# A nanobody against an Actinomycetota virulence factor domain, swap by swap

The starting design was a 119-residue nanobody set against a virulence factor domain-containing protein from Actinomycetota, possibly a single domain of it. All structures and binding outcomes here were predicted in silico, not measured.

Target sequence: MVTIFWRDIPAQVRADTADGDTERLLLEPRFQHAIDRAATVAGLTDTHSYVAQWRRESAGIDGEPAAAAHARAAELDRAYPRDRLEALVANGGLEPPSPEPRSEEEQTHP

Starting nanobody: QVQLVETGGGLVQPGGSLRLSCAASGFSIEFDIMGWARQVPGKGLEWVSRIGIADFTFYQDSVKGRFTISRDNAKSTVYLQMNSLKPEDTAVYYCAKLWAEGGEAEVLWGQGTQVTVSS

Here is the predicted structure of the unmutated complex.
Amino acid sequence: MVTIFWRDIPAQVRADTADGDTERLLLEPRFQHAIDRAATVAGLTDTHSYVAQWRRESAGIDGEPAAAAHARAAELDRAYPRDRLEALVANGGLEPPSPEPRSEEEQTHP
Amino acid sequence: QVQLVETGGGLVQPGGSLRLSCAASGFSIEFDIMGWARQVPGKGLEWVSRIGIADFTFYQDSVKGRFTISRDNAKSTVYLQMNSLKPEDTAVYYCAKLWAEGGEAEVLWGQGTQVTVSS
């Protein structure tokens, strides 16, 4: 099973079946809206920079692929309430606080 | 099986308008980022515009305010409305699918459609 992220914001879940089918599930629209806002905050809106931020996380599947995809989407919906998504947007799609900024005391946000 | 087919190119005078269409077959565009790029004679390929899953749009500076990207997911079609065309907009325009299956950016290109802006 694969969860598709733009930086640290989830967007989509996929589960491949044994028969070569793929179950795809878009998360709620608020996730894609957060991604697009975060890209603007981060200055990553040109096409090349934007597409470079996509990543995936793989995990095993217990049970039916379609059911696992829906369960993961529901888990993500609960794990990312409005306040968490707004914090991600404000930090350019990265989980705040940053672990080790090199010039943290003088850092300004754009 | 999976393909993009562009239409709507042609010859137009400066200040004129064209509407490009991109018909997708073999996949649903609602899961993908769609875009337009152009091959200007004697130059490399450059990105013109893209439209994201939630209809967020991007335009290169030289076309901003003149070009509008849109899509109709029910028709599996992407559009580029081009207004106030200039001779420097002369290029082959390609439709593109930008969503990376397997976590990498992979671009599916259409065949291209010629746009010529000339007096």

Residues are numbered sequentially along each chain, not by an antibody scheme, and every swap was in the binder.

In CDR1, Phe31 lay against the target's strand residues Arg24 and Leu26, and Ile33 against its Trp54. In CDR2, Arg50 hydrogen-bonded to the target's Thr45 backbone and Thr47, while binder Ile53, Phe56 and Phe58 met target Leu26, Asp36 and the Thr45–Asp46 loop, respectively. Framework Trp47 also touched target Thr47. From CDR3, Leu98 and Ala105 rested on target Val51, and Glu101 formed salt bridges with target Arg14 and Arg24.

## 1. F31Q and F58H

The first candidate put glutamine in place of Phe31, which touched target Arg24 and Leu26, and histidine in place of Phe58, which touched target Thr45 and Asp46. The modelled interface was essentially unchanged, and neither swap was kept. Gln31 stayed on target Leu26 and made a backbone hydrogen bond to target Arg24, while His58 hydrogen-bonded to the target's Thr45 backbone. These polar contacts may have offset lost packing.

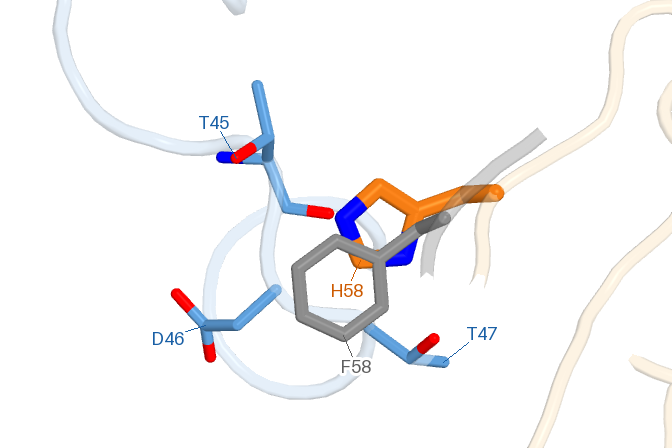
F58H beside target Thr45, Asp46 and Thr47, with the old side chain gray, the new one orange and target residues blue. Dashes in these pictures mark polar contacts in a single prediction; the text follows the consensus of the predictions, so the two can differ.

## 2. F56W and E101R

Phe56, against target Asp36, grew to tryptophan, and Glu101, paired with target Arg14 and Arg24, became arginine. The combination was computed to be unfavorable, and no reliable pose emerged. Either the extra bulk or repulsion among the arginines could have been responsible.

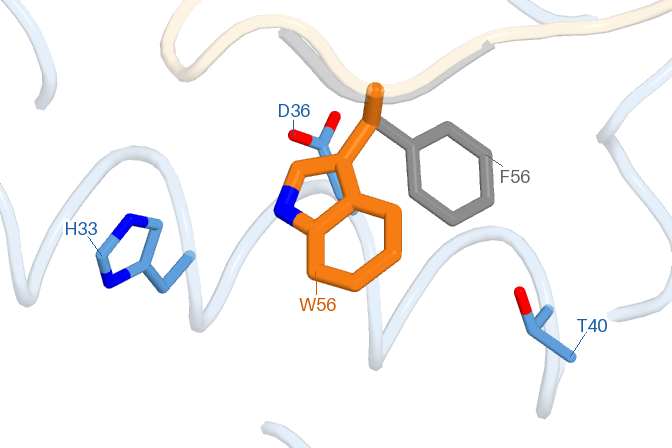
F56W near target His33, Asp36 and Thr40, with the variant laid onto the earlier design's pose.

## 3. F31A and R50F

Alanine replaced Phe31 on target Arg24 and Leu26, and phenylalanine replaced Arg50, which engaged target Thr45, Thr47 and Tyr50. The modelled interaction got weaker, and the binder's placement became uncertain. Phenylalanine cannot supply arginine's side-chain hydrogen bonds, a plausible cause, although trimming Phe31 may have contributed.

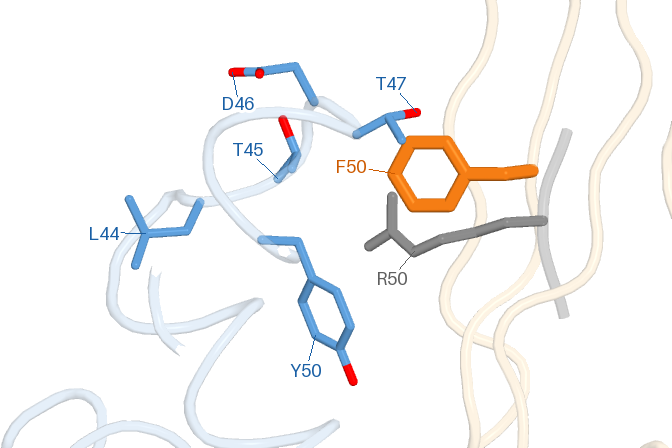
R50F with target Thr45, Asp46, Thr47 and Tyr50.

## 4. E101W

Glu101, the salt-bridge partner of target Arg14 and Arg24, was changed to tryptophan. Predicted binding held about level, and the starting design stayed. Trp101 leaned on target Val2 and Ile4 instead, while binder Ala105 lost touch with target Val51. Either the salt bridges were worth little, as exposed ones often are, or hydrophobic contact made up for them.

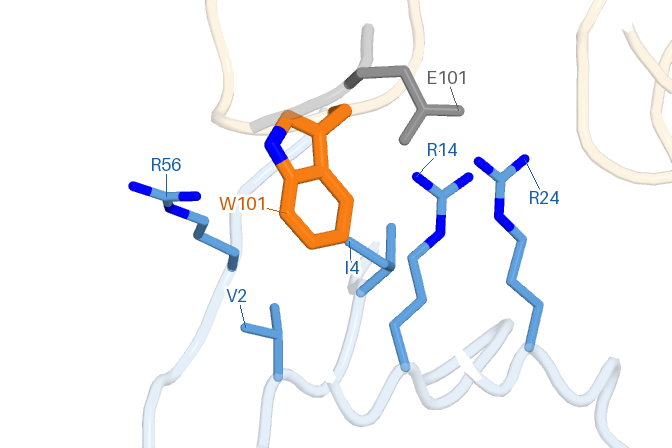
E101W among target Val2, Ile4, Arg14 and Arg24.

## 5. F31N

This candidate exchanged the Phe31 ring, lying on target Arg24 and Leu26, for a small polar asparagine. The swap was computed to be roughly neutral and was not carried forward. Asn31 retained the contact with target Leu26, suggesting that an aromatic ring was dispensable here.

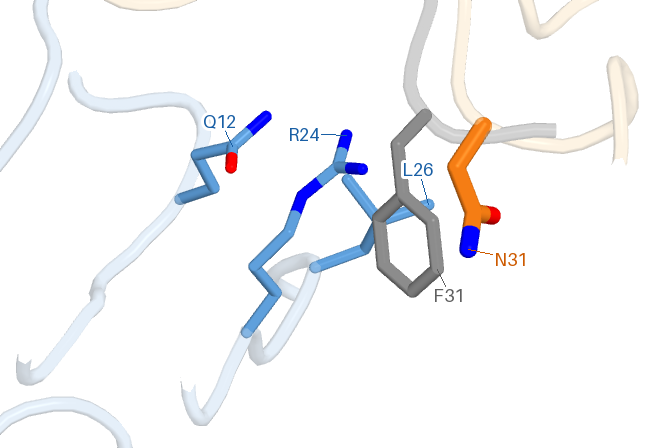
F31N next to target Gln12, Arg24 and Leu26.

## 6. W99Q

Trp99 in CDR3, which only grazed target Trp54, became glutamine. The modelled interaction was about as strong as before, so the design was left alone. Gln99 brushed target Arg14, and binder Phe31 gained a backbone hydrogen bond to target Gln12. Position 99 seemed too peripheral to matter much.

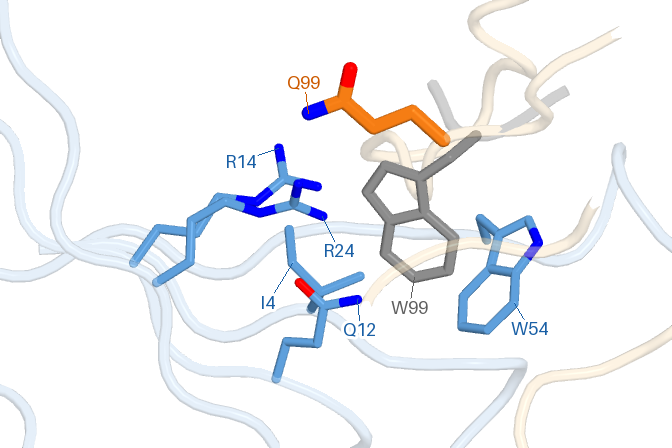
W99Q with target Gln12, Arg14 and Trp54.

## 7. F56V and E106Q

Phe56, on target Asp36, shrank to valine, and Glu106, which had no lasting contact with the target, became glutamine. The modelled interface improved, and this became the best design so far, with both swaps carried forward.

The binder shifted its pose. Val56 sat against Gln32 and Asp36 on a target helix, and binder Ala105 gained contact with target His48. Gln106 made no steady contact, and neither, now, did binder Glu101. A compact side chain may have let CDR2 settle better against the helix, but removing the charge at 106 could also have helped, and the two effects were not separated.

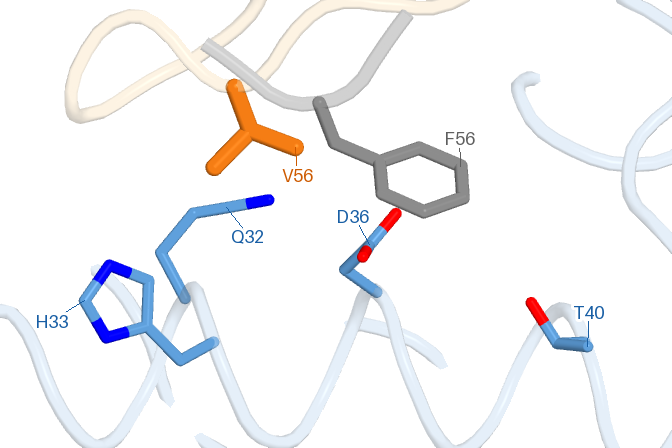
F56V facing target Gln32, His33, Asp36 and Thr40.

## 8. L98V and E101D

Two CDR3 side chains were shortened: Leu98, resting on target Val51, to valine, and the now disengaged Glu101 to aspartate. Together they were predicted to destabilize the complex severely, leaving no dependable pose. Valine may have been too short to reach target Val51, though aspartate could also have disturbed the loop.

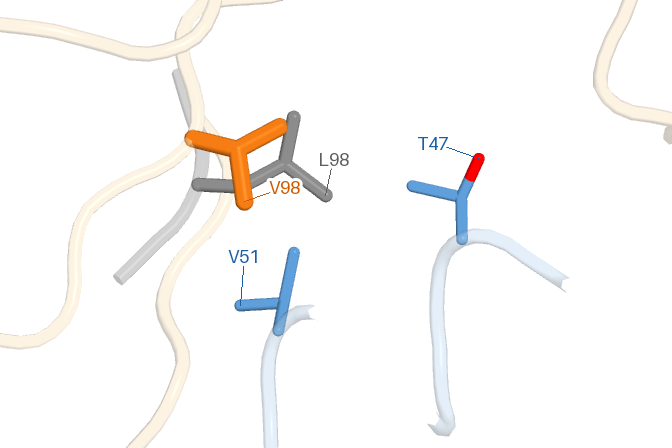
L98V near target Thr47 and Val51.

## 9. A100L

In the best design so far, Ala100 was tucked against target Ala52 and Trp54. With leucine there, the modelled interface deteriorated sharply, and the binder could not be placed with confidence. A spot that suited a methyl group probably could not take a larger side chain without a costly adjustment.

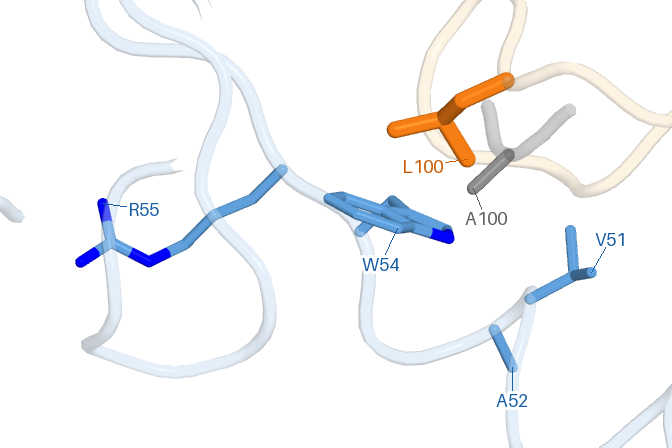
A100L beside target Val51, Ala52, Trp54 and Arg55.

## 10. A100F

Phenylalanine was tried at the same Ala100, offering an aromatic ring to target Ala52 and Trp54. It was computed to be strongly unfavorable, and no trustworthy pose resulted. Crowding presumably outweighed any chance of stacking with the target's tryptophan.

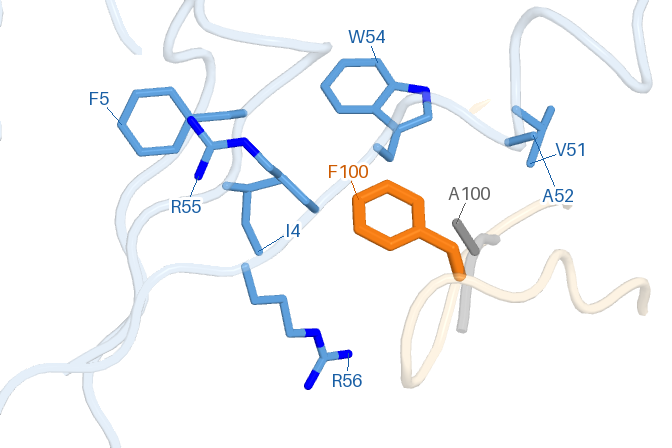
A100F among target Ile4, Ala52, Trp54 and Arg56.

## 11. I33S

Ile33, the CDR1 residue lying on target Trp54, was replaced by serine. The modelled interaction got much weaker, with no well-defined binding mode. A short, polar serine would be a poor cover for the indole ring, so lost hydrophobic packing was the likely cause.

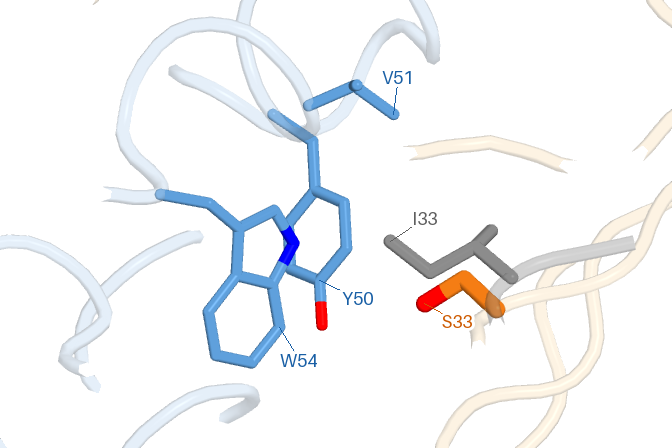
I33S facing target Tyr50, Val51 and Trp54.

## 12. A100R

Here Ala100, against target Ala52 and Trp54, gave way to a long, flexible arginine. The swap was predicted to destabilize the complex greatly, and the pose was left unresolved. Since aliphatic, aromatic and charged replacements had fared alike, size looked like the common problem.

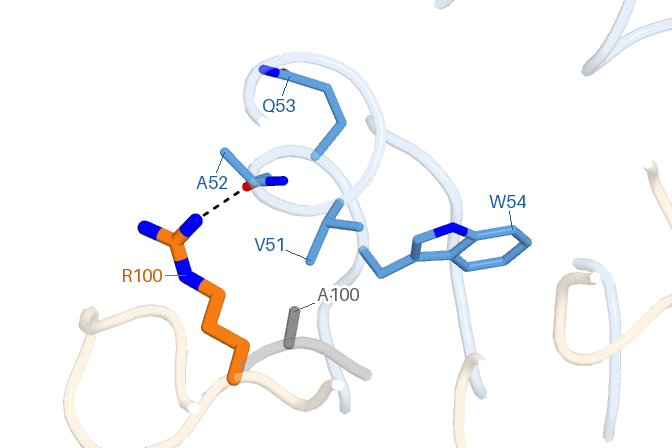
A100R with target Val51, Ala52, Gln53 and Trp54.

## 13. R50W

Tryptophan replaced Arg50, which hydrogen-bonded to the target's Thr45 backbone and Thr47 and lay along its Tyr50. The modelled interface deteriorated. Trp50 kept the bond to target Thr47 and the local packing, but not the bond to the target's Thr45 backbone. The pose also moved: binder Phe31 and Ile53 left target Leu26, and binder Ile33 left target Trp54, although Phe31 picked up target Arg14. Fitting the rigid indole apparently cost contacts elsewhere.

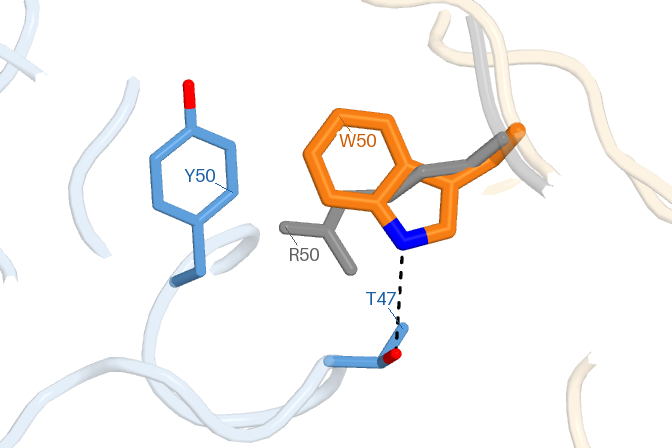
R50W by target Thr47 and Tyr50, with the old binder laid onto the new pose.

## 14. R50K and G103L

Lysine took over from Arg50 at target Thr45, Thr47 and Tyr50, while Gly103, which just skimmed target Ala52, became leucine. The pair was computed to be highly unfavorable and gave no credible pose. Lysine keeps the charge but lacks arginine's planar array of hydrogen-bond donors, and leucine may have crowded or stiffened CDR3. Either could explain the loss.

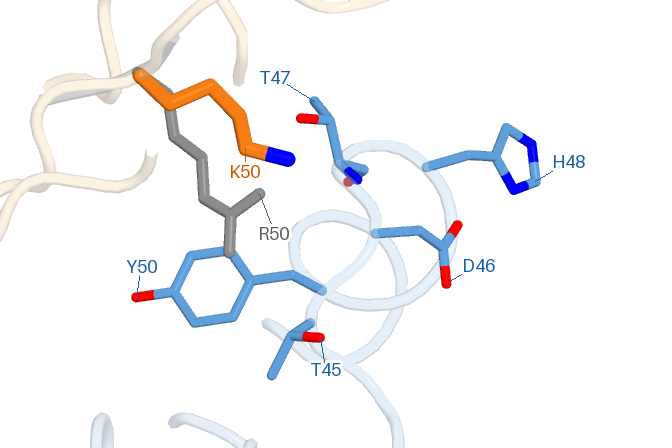
R50K near target Thr45, Thr47 and Tyr50, with the variant laid onto the earlier design's pose.

## 15. A54Y

Ala54 in CDR2, which touched target Gln32, was enlarged to tyrosine. The modelled interaction got much stronger, and A54Y joined F56V and E106Q in the best design so far.

Tyr54 spread over target Leu26, Glu28 and Pro29 and hydrogen-bonded to the backbone of target Leu27. Binder Phe31 also gained a backbone hydrogen bond to target Gln12. The target runs here from a strand through a short loop into a helix, and tyrosine probably suited that stretch because it could both cover nonpolar surface and satisfy an available backbone group.

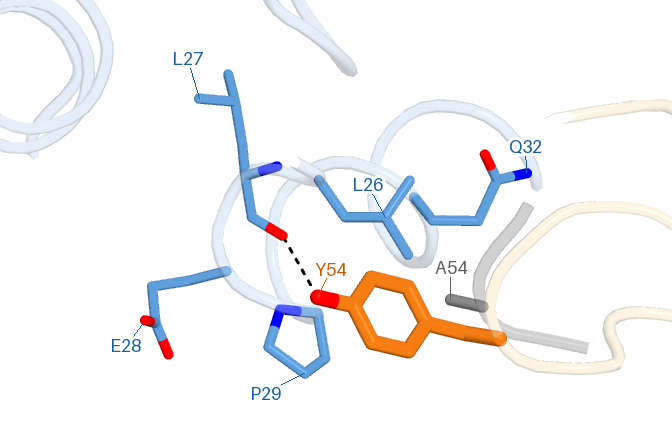
A54Y against target Leu26, Leu27, Glu28, Pro29 and Gln32.

## 16. R50F

Arg50, still engaging target Thr45, Thr47 and Tyr50, was changed to phenylalanine, this time alone. A large destabilization of the complex was predicted, and the binder had no reliable placement. This supported the idea that arginine's reach and hydrogen bonds mattered, since tryptophan had preserved those bonds only in part and phenylalanine could not make them.

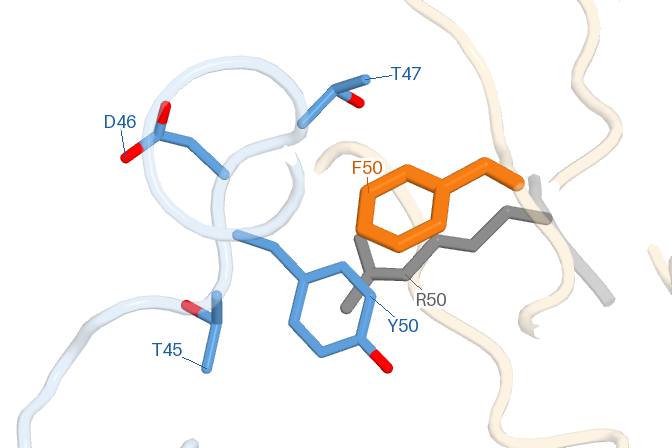
R50F beside target Thr45, Asp46, Thr47 and Tyr50.

## 17. I33V and I53P

Ile33, now on target Tyr50 and Trp54, became valine, and Ile53, on target Leu26 and Gln32, became proline. The computed interface was neither appreciably better nor worse, and the swaps were not kept. Val33 made only glancing contact with target Tyr50, Val51 and Trp54, while Pro53 stayed on target Leu26. Unlike serine, valine may have preserved enough hydrophobic character at 33.

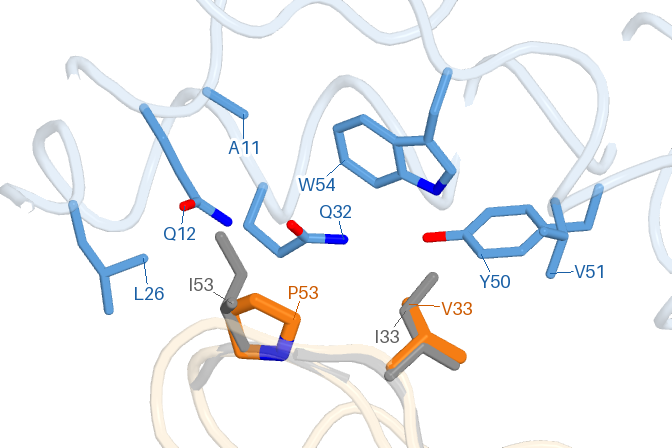
I53P and I33V with target Leu26, Gln32, Tyr50, Val51 and Trp54.

## 18. I33V and A100L

Valine again replaced Ile33 on target Tyr50 and Trp54, now with leucine in place of Ala100 on target Ala52 and Trp54. The modelled interaction weakened. Val33 kept contact with target Trp54, and Leu100 reached target Ile4, Trp54, Arg55 and Arg56. Binder Leu98 and Ala105 also gained contact with target Trp54, but Ala105 left target His48 and binder Phe31 stopped packing against target Gln12.

Making room for leucine seemed to cost more than its contacts repaid. The loss was milder than with A100L alone, but both Val33 and Tyr54 were new to the binder since then, so neither could be credited.

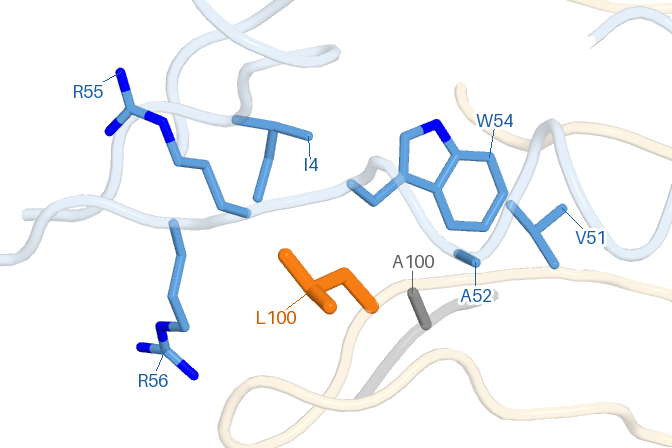
A100L among target Ile4, Ala52, Trp54, Arg55 and Arg56.

## The final design and what this target wants

The best design overall was candidate 15, carrying A54Y, F56V and E106Q. Its interface was confidently modelled and computed to be far more favorable than the starting one.

Final nanobody: QVQLVETGGGLVQPGGSLRLSCAASGFSIEFDIMGWARQVPGKGLEWVSRIGIYDVTFYQDSVKGRFTISRDNAKSTVYLQMNSLKPEDTAVYYCAKLWAEGGEAQVLWGQGTQVTVSS

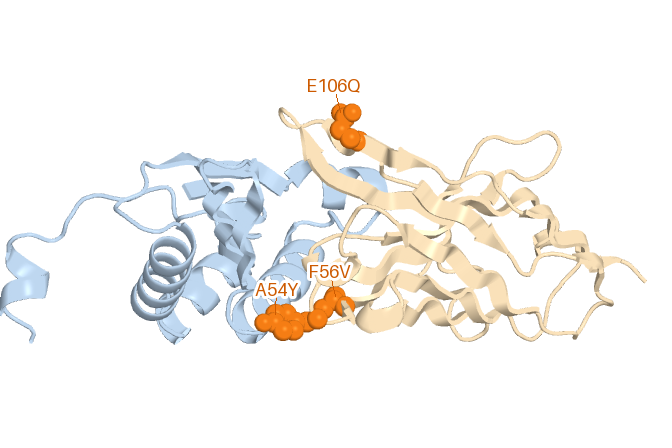
The whole final complex, with the target pale blue, the binder pale orange and the side chains that differ from the start as orange spheres.

The predictions favored a binder anchored through CDR2, with arginine at 50 to hydrogen-bond to the target's Thr45 backbone and Thr47, and tyrosine at 54 to cover the target's Leu26–Pro29 stretch. They also favored a compact valine at 56 against target Gln32 and Asp36, though it was only ever tested together with glutamine at 106.

Around target Val51, Ala52 and Trp54, the models preferred closely fitted nonpolar side chains: isoleucine or valine at binder position 33, alanine at 100 and probably leucine at 98. Binder positions 31, 53, 58, 99 and 101 accepted certain swaps with little predicted effect, although for all but 53 this was seen only in the starting pose. What the predictions argued against was replacing the binder's Arg50, putting a small polar residue at 33, or adding bulk at 100, even when that bulk made new contacts.